# Mutating an antibody Fv against a Bacteroidota calcium-binding protein

The target is a calcium-binding protein from Bacteroidota, or possibly one domain of it.

Target sequence: MNTKDIEQRIENIIEDKSLNVNSANLKRYLDFIKANIELPHRVTGIESDFTYTEYGNKTPDGDKVFEIVGYEENIEDFSNIFAKVKCTDSNKEIFALQLFEFKSLEASSKEGQILADYSYWIEEYL

Starting Fv, numbered sequentially along each chain: VH: EVQLQQSGPELVKPGASVKISCKTSGYKLLFYDMYWVKQSLGKSLEWIGGNLFVRRKTTYKQFFKGKATLTVDKSSSTAYMELRSLTSEDSAVYYCARVSYALLYSIGFWGQGTSVTVSS VL: DIVMTQSQKFMSTSVGDRVSVTCKSSQNIGEYLAWYQQKPGQSPKALIYSASNRASGVPDHFTGSGSGTDFTLTISNVQSADLAEYFCQQGLNEPITFGGGTKLEIK

A model of the two together, with the target as the first chain:
Amino acid sequence: MNTKDIEQRIENIIEDKSLNVNSANLKRYLDFIKANIELPHRVTGIESDFTYTEYGNKTPDGDKVFEIVGYEENIEDFSNIFAKVKCTDSNKEIFALQLFEFKSLEASSKEGQILADYSYWIEEYL
Amino acid sequence: EVQLQQSGPELVKPGASVKISCKTSGYKLLFYDMYWVKQSLGKSLEWIGGNLFVRRKTTYKQFFKGKATLTVDKSSSTAYMELRSLTSEDSAVYYCARVSYALLYSIGFWGQGTSVTVSS
Amino acid sequence: DIVMTQSQKFMSTSVGDRVSVTCKSSQNIGEYLAWYQQKPGQSPKALIYSASNRASGVPDHFTGSGSGTDFTLTISNVQSADLAEYFCQQGLNEPITFGGGTKLEIK
Repeated sequence: MNTKDIEQRIENIIEDKSLNVNSANLKRYLDFIKANIELPHRVTGIESDFTYTEYGNKTPDGDKVFEIVGYEENIEDFSNIFAKVKCTDSNKEIFALQLFEFKSLEASSKEGQILADYSYWIEEYL
Repeated sequence: EVQLQQSGPELVKPGASVKISCKTSGYKLLFYDMYWVKQSLGKSLEWIGGNLFVRRKTTYKQFFKGKATLTVDKSSSTAYMELRSLTSEDSAVYYCARVSYALLYSIGFWGQGTSVTVSS
Repeated sequence: DIVMTQSQKFMSTSVGDRVSVTCKSSQNIGEYLAWYQQKPGQSPKALIYSASNRASGVPDHFTGSGSGTDFTLTISNVQSADLAEYFCQQGLNEPITFGGGTKLEIK
């Protein structure tokens, strides 16, 4: 992907040429996500806090599908955005996981680009 | 694969300091909180404090303020705990531990432990 | 500080038995409760998080239950490999605190 185009889209969203990851810029990006991605939104992730362990005979499958159903709104206490998700194969409790670790199942969509650009921003500038 | 690799055993004299390292791999250090935990022989686990990277702060159990100093070297993906003014009561195995806010501050990954022995 | 109490310091059992390890908190901690297994000579390993969820790769004969102040780790069909010490931990408030541990001996 052309990183110049990615960074220009991020700059337009957060209105900050430095691309600094701070609470104000995270809030602007979250507001943009909420305005442009309808929930629930289907995502997958290779790595999450509860799918890794060195214990036992089973290795977690990184292909698990989640639905984003909300976001942690209290972002000034965190270094990045957390998504509230639930597993598509259960009615189990909503989990708050780091948004940058997810990929949209609609990767070529506008929603997919917004989430991919967010992941790029966090991975490169945080 | 997530790994937390701690520095080797330390045998030290009373009054000395020791600096324990915890080198991380398989994830980006600053995206997860890290606790440090003490385990004296035959005893339970005692939380020392943590580098709360996601929360942008460093915190200590009150007893360990002034005893322990927690730092990080981002370029080497290594966290450190320095213990100062060592006494025999500081003899223990010390663990670094990766923690997630999302898992209600549960520890998913533990380092292998670093044994510190303070001998008179 | 939230005090975590494991009233059973030692438990002795046989292969195939069902064992319950209890943990009580001095105040309501909701589901901010984890269980760890520590085999002799090893570091602790994640077993249960959020009171009832098995960590990835943990055998299904380990079950966590409870909420609030009373929590139980159940080991069904105990195996010789389950020889370990088991610790609970609350994650609600700093300082983070652990139970005193329960050593499981296999006859």

All structures and binding effects described here come from computational prediction, not from laboratory measurement.

Trial 1. In the VL N93->G variant, the predicted interaction with the target is strengthened, and it becomes the running best. Neither asparagine nor glycine at this CDR-L3 position makes steady contact with the target. Elsewhere, VH Y32 stops packing against target D49, and VL Y49 against target F50. Glycine may let the loop settle differently, but the contacts do not explain the gain.

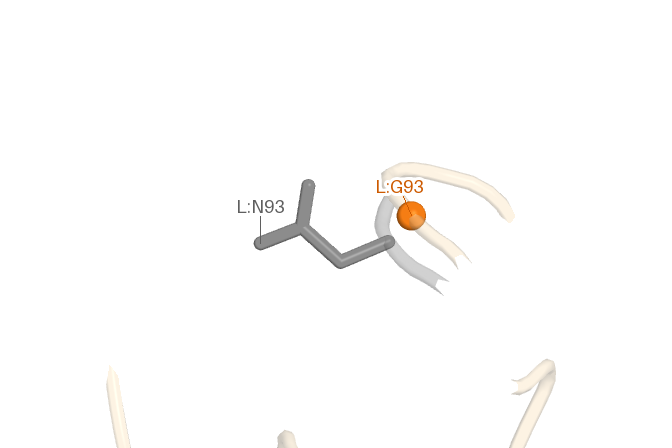
VL N93->G, with the old binder overlaid on the new pose, the old side chain gray and the new residue orange; target residues, blue in close-ups, are too distant to appear. These views use one predicted model apiece and draw its polar contacts as dashes; the discussion ignores those that don't recur across predictions.

Trial 2. Compared with the running best, the binder carrying VH Y101->E shows a large loss of predicted affinity and is set aside. The tyrosine, in CDR-H3, rests against target F82, whereas the glutamate variant cannot be placed on the target with confidence. A carboxylate is costly to strip of water and is probably a poor substitute for a ring beside phenylalanine.

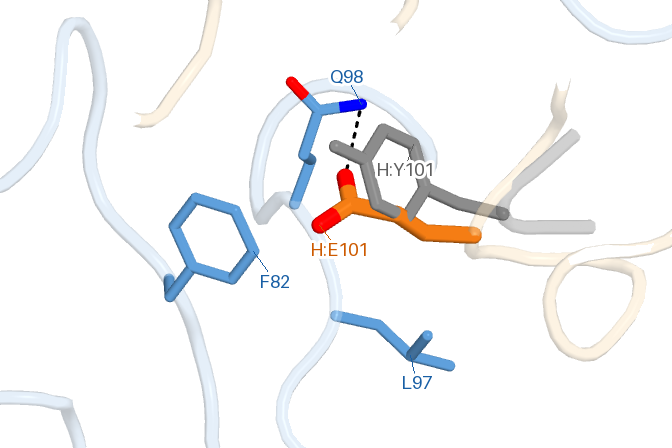
VH Y101->E with target F82, L97 and Q98.

Trial 3. From what the model says, VH F53->M likely has little effect on binding, so the running best stands. The CDR-H2 phenylalanine only grazes target S79, and methionine finds no lasting partner as the pose shifts. There seems to be little direct contact to lose in exchanging these hydrophobic side chains.

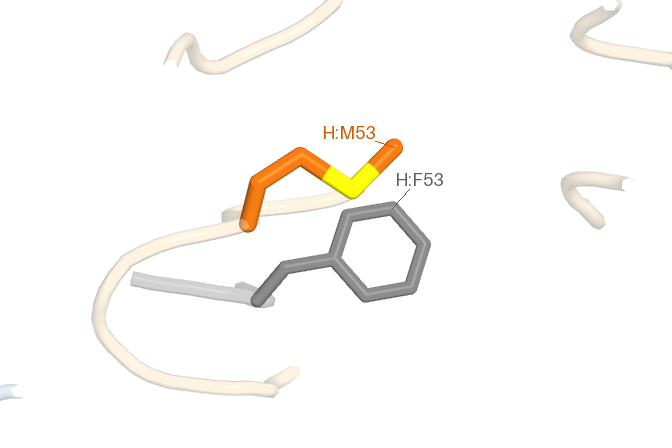
VH F53->M, with no target residue near enough to draw.

Trial 4. The pairing of VH Y101->F with VL E31->S seems to help predicted binding, and both mutations enter the running best. VH F101 keeps the ring contact with target F82 and adds target Q98. In CDR-L1, VL E31 forms a salt bridge with target K92 but lies near the like charge of target E93; serine gives up the bridge and hydrogen-bonds to that glutamate. The pose shifts, bringing VL K45, A46 and V58 into contact with target Y55, while VH R56 loses its packing on target S79. A less polar ring and relief of repulsion are both plausible causes, which this trial cannot separate.

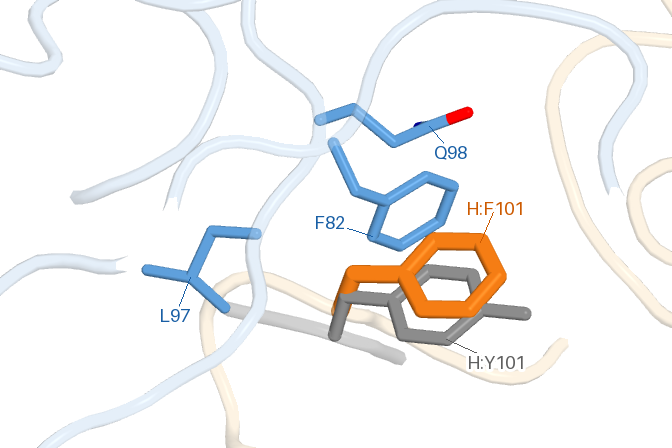
VH Y101->F with target F82, L97 and Q98.

Trial 5. In the variant with VH L30->V and VH S106->G, the modelled interaction is strengthened, and both are carried forward. In CDR-H1, leucine merely brushes target S79, while the shorter, branched valine packs against target L126 in a shifted pose. VH position 106, in CDR-H3, has no stable contact before or after. VL A55 gains target F50, and VL K45 and A46 release target Y55. The new hydrophobic contacts may contribute, but neither mutation can be credited alone.

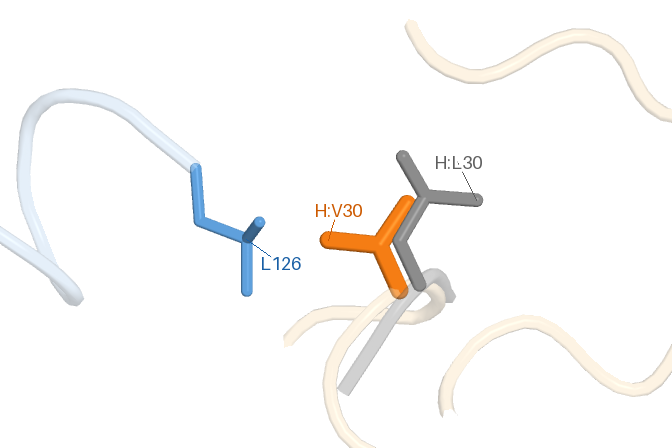
VH L30->V with target L126.

Trial 6. Relative to the running best, the binder carrying VH V54->W and VH R55->K shows a steep fall in computed affinity and is dropped. In the existing CDR-H2, V54 packs against target F82 and shares a backbone hydrogen bond with target S79, while VH R55 lies against target F78. No reliable pose emerges for the variant. Tryptophan may crowd the site, or lysine may miss the flat face that arginine can offer a ring.

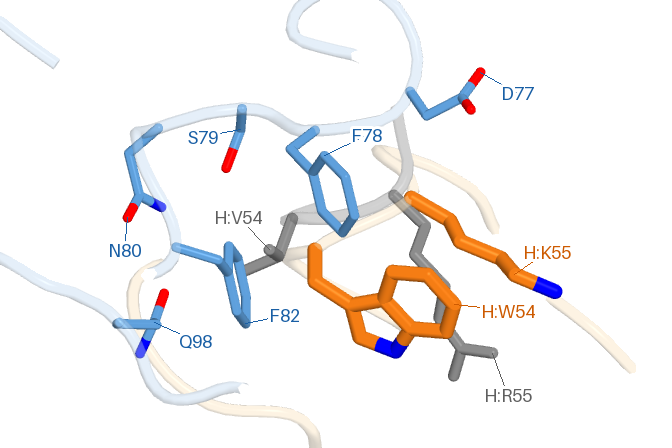
VH V54->W and VH R55->K with nearby target residues, including F78, S79 and F82.

Trial 7. According to the model, VH F101->Y likely diminishes binding, and phenylalanine stays. The restored tyrosine still meets target F82 but loses target Q98, and VH R56 no longer packs against target F78. This reversal isolates one mutation from trial 4. Since the rings differ only by a hydroxyl, the site appears to prefer a nonpolar tip, which also fits the glutamate result.

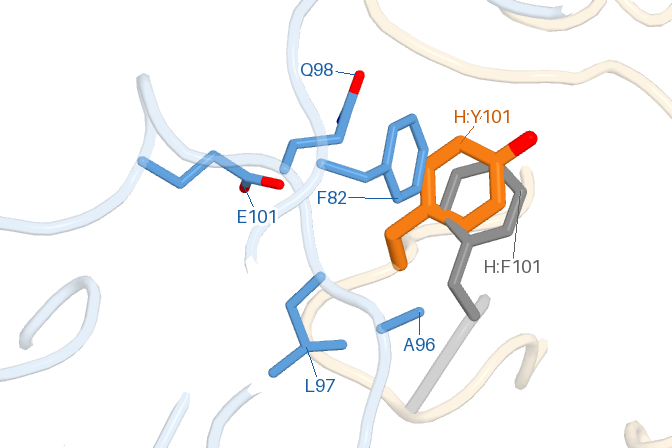
VH F101->Y with target F82, A96, L97, Q98 and E101.

Trial 8. Combining VH V30->G with VH A102->S seems to hurt predicted binding badly, and neither is kept. Glycine forfeits the valine's contact with target L126. In CDR-H3, alanine lightly touches target F95 and L97, and serine is similarly marginal against target E47 and L97. As the pose moves, VH V54 replaces VH R56 in packing against target F78, and VL A55 leaves target F50. Lost packing, added polarity or both could be responsible.

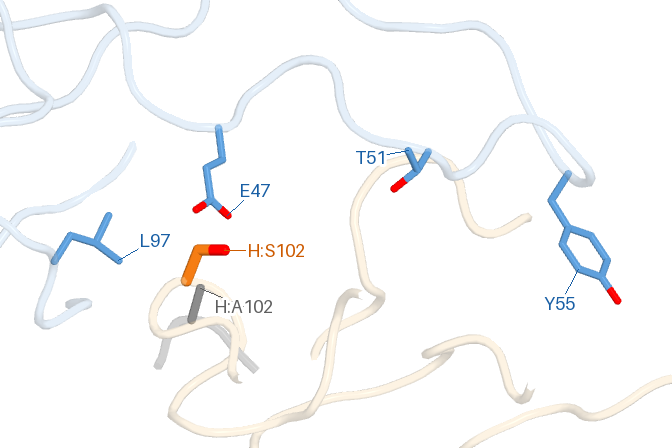
VH A102->S with target E47, T51, Y55 and L97.

Trial 9. In the variant with VL Y49->F and VL N53->L, the predicted interaction is roughly preserved, and the running best is unchanged. Framework Y49 and CDR-L2 N53 only skim target F50 and E93, respectively. In a shifted pose, their replacements pack against target Y52 and T53, while VL A55 loses target F50. The gains and the loss may offset each other.

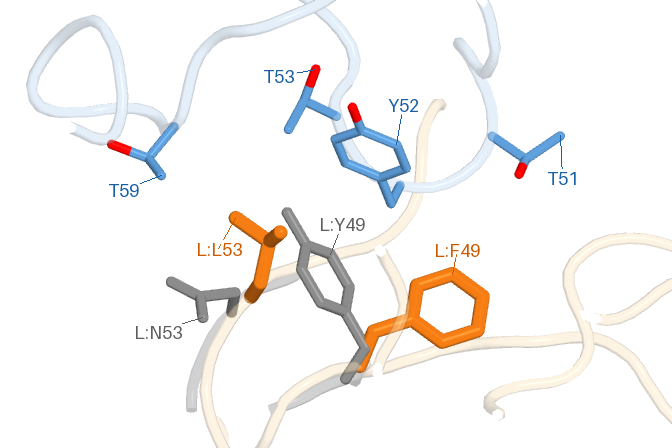
VL Y49->F and VL N53->L with target T51, Y52, T53 and T59, the old binder overlaid on the new pose.

Trial 10. Against the running best, the binder carrying VH A102->S alone shows a large loss of predicted affinity, so alanine remains. Faint contacts with target F95 and L97 become faint contacts with target A96 and L97. Next door, VH F101 trades target F82 for L97, and VH R56 loses its packing on target F78. A hydroxyl in these largely nonpolar surroundings may disturb the seating of the loop. This mutation could by itself account for trial 8, leaving the effect of VH V30->G unknown.

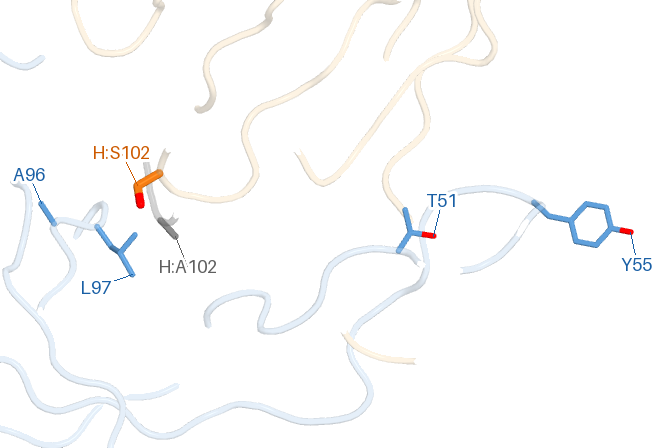
VH A102->S with target T51, Y55, A96 and L97.

Trial 11. The model suggests that VH L29->F likely diminishes binding, and it is not adopted. Neither residue at this CDR-H1 position holds a contact with the target, yet VH V30 loses target L126 and VL A55 loses target F50. The effect is presumably indirect, with the bulkier ring perhaps reshaping the loop that presents its neighbour.

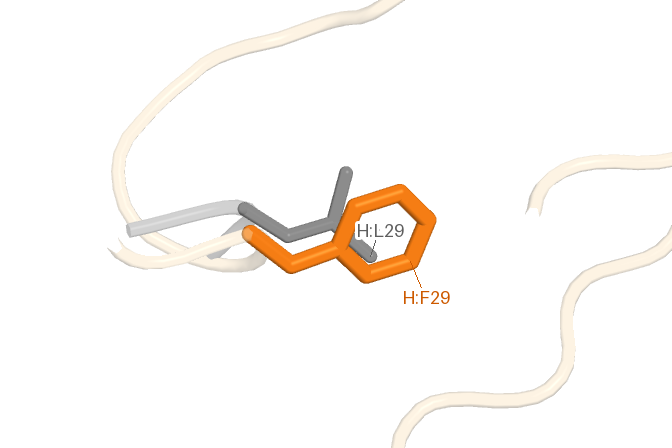
VH L29->F, with no target residue within drawing range.

Trial 12. The mutation VH V54->D seems to hurt modelled binding severely, and valine is retained. Valine supplies packing against target F82 and a backbone bond to target S79; with aspartate, no trustworthy arrangement of the complex is found. The side chains are similar in size, so the likelier problem is a charge placed against an aromatic surface.

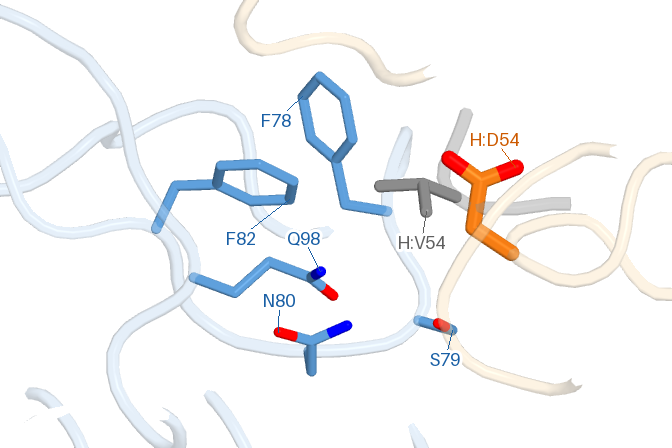
VH V54->D with target F78, S79, N80, F82 and Q98.

Trial 13. In the VH Y32->N variant, the computed interaction is weakened, and the running best stands. The CDR-H1 tyrosine hydrogen-bonds to target E101, whereas asparagine has no steady partner. The pose shifts, and VL A55 parts from target F50. Asparagine can donate hydrogen bonds too, but is probably too short to reach the carboxylate.

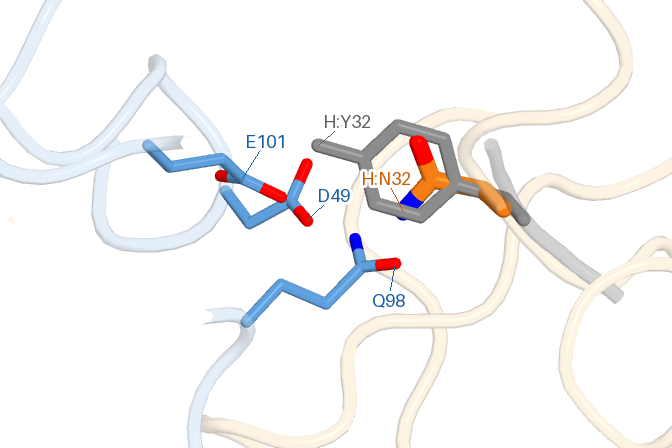
VH Y32->N with target D49, Q98 and E101.

Trial 14. Compared with the running best, the binder carrying VL Y49->K and VL N53->Y shows essentially no change in predicted affinity and is not taken forward. Glancing contacts with target F50 and E93 give way to closer ones: lysine packs against and hydrogen-bonds to target T51, and the new tyrosine lies against target Y55 and F95. The contacts do not explain why no gain follows, although the cost of desolvating polar groups may play a part.

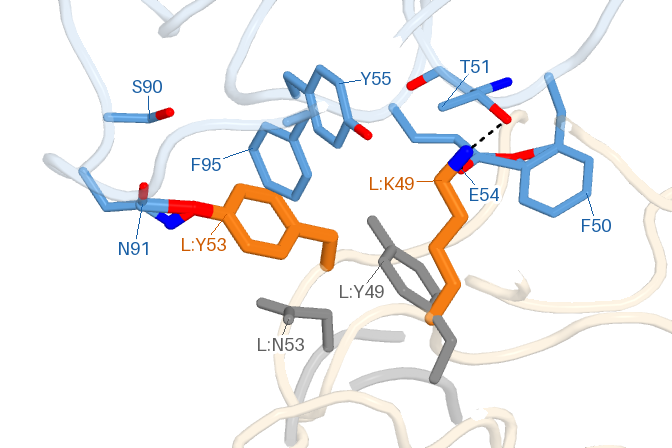
VL Y49->K and VL N53->Y with nearby target residues, including F50, T51, Y55 and F95.

Trial 15. By the model's account, VH F53->L together with VL Y49->F likely diminishes binding, and both are discarded. Leucine grazes target S79 just as phenylalanine does, while VL F49 lacks the tyrosine's light touch on target F50. The pose shifts, breaking the hydrogen bond from VH Y32 to target E101 and separating VL A55 from target F50. These indirect losses may explain the decline, which cannot be assigned to either mutation.

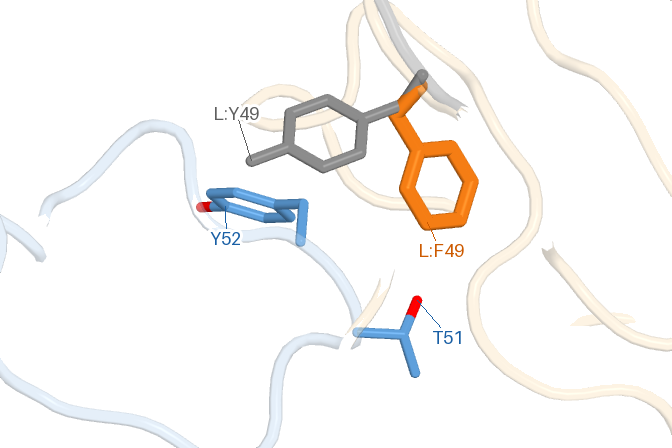
VL Y49->F with target T51 and Y52, the old binder overlaid on the new pose.

Trial 16. The mutation VH Y32->K seems to help predicted binding and joins the running best. Where tyrosine offers a hydrogen bond to target E101, lysine forms salt bridges with target D49 and E101 and hydrogen-bonds to target S48. A long, positively charged side chain appears to suit this acidic patch, enough to outweigh the loss of packing between VL A55 and target F50.

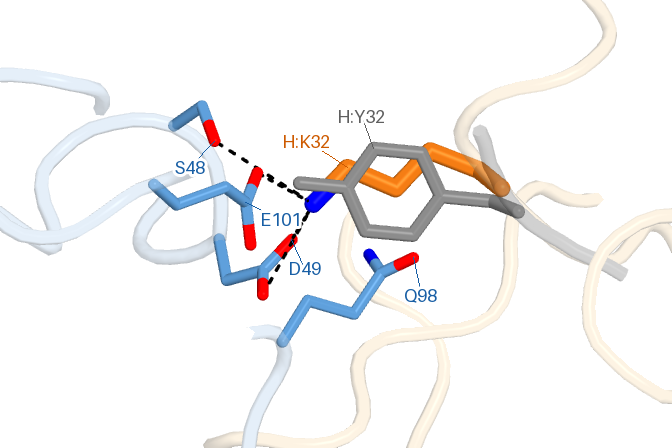
VH Y32->K with target S48, D49, Q98 and E101.

The best design overall is that of trial 16, carrying VH L30->V, Y32->K, Y101->F and S106->G with VL E31->S and N93->G. It is predicted to bind far better than the starting Fv, and its interface is modelled with confidence.

Final Fv: VH: EVQLQQSGPELVKPGASVKISCKTSGYKLVFKDMYWVKQSLGKSLEWIGGNLFVRRKTTYKQFFKGKATLTVDKSSSTAYMELRSLTSEDSAVYYCARVSFALLYGIGFWGQGTSVTVSS VL: DIVMTQSQKFMSTSVGDRVSVTCKSSQNIGSYLAWYQQKPGQSPKALIYSASNRASGVPDHFTGSGSGTDFTLTISNVQSADLAEYFCQQGLGEPITFGGGTKLEIK

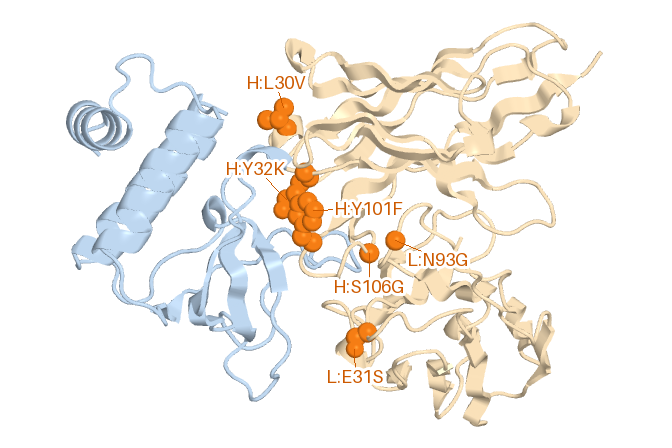
The whole final complex, with the target pale blue, the binder pale orange and side chains that differ from the start as orange spheres.

The predictions favor a binder that engages this target mainly through VH, meeting its acidic patch with positive charge. Lysine at VH 32 reaches target D49 and E101, and VH R98 also pairs with target D49. Around target F82 and Q98, they favor nonpolar side chains: phenylalanine at VH 101 and valine at VH 54, with alanine kept at VH 102. Further contacts, not tested individually, come from VH V30 and F31 around target L126, and from VH R55 and R56 against target F78. VL 49 and 53 accept quite different pairs of side chains without predicted benefit.

The predictions disfavor acidic residues at VH 54 or 101, an added hydroxyl at VH 101 or 102, a short amide at VH 32, phenylalanine at VH 29, and tryptophan at VH 54 combined with lysine at VH 55.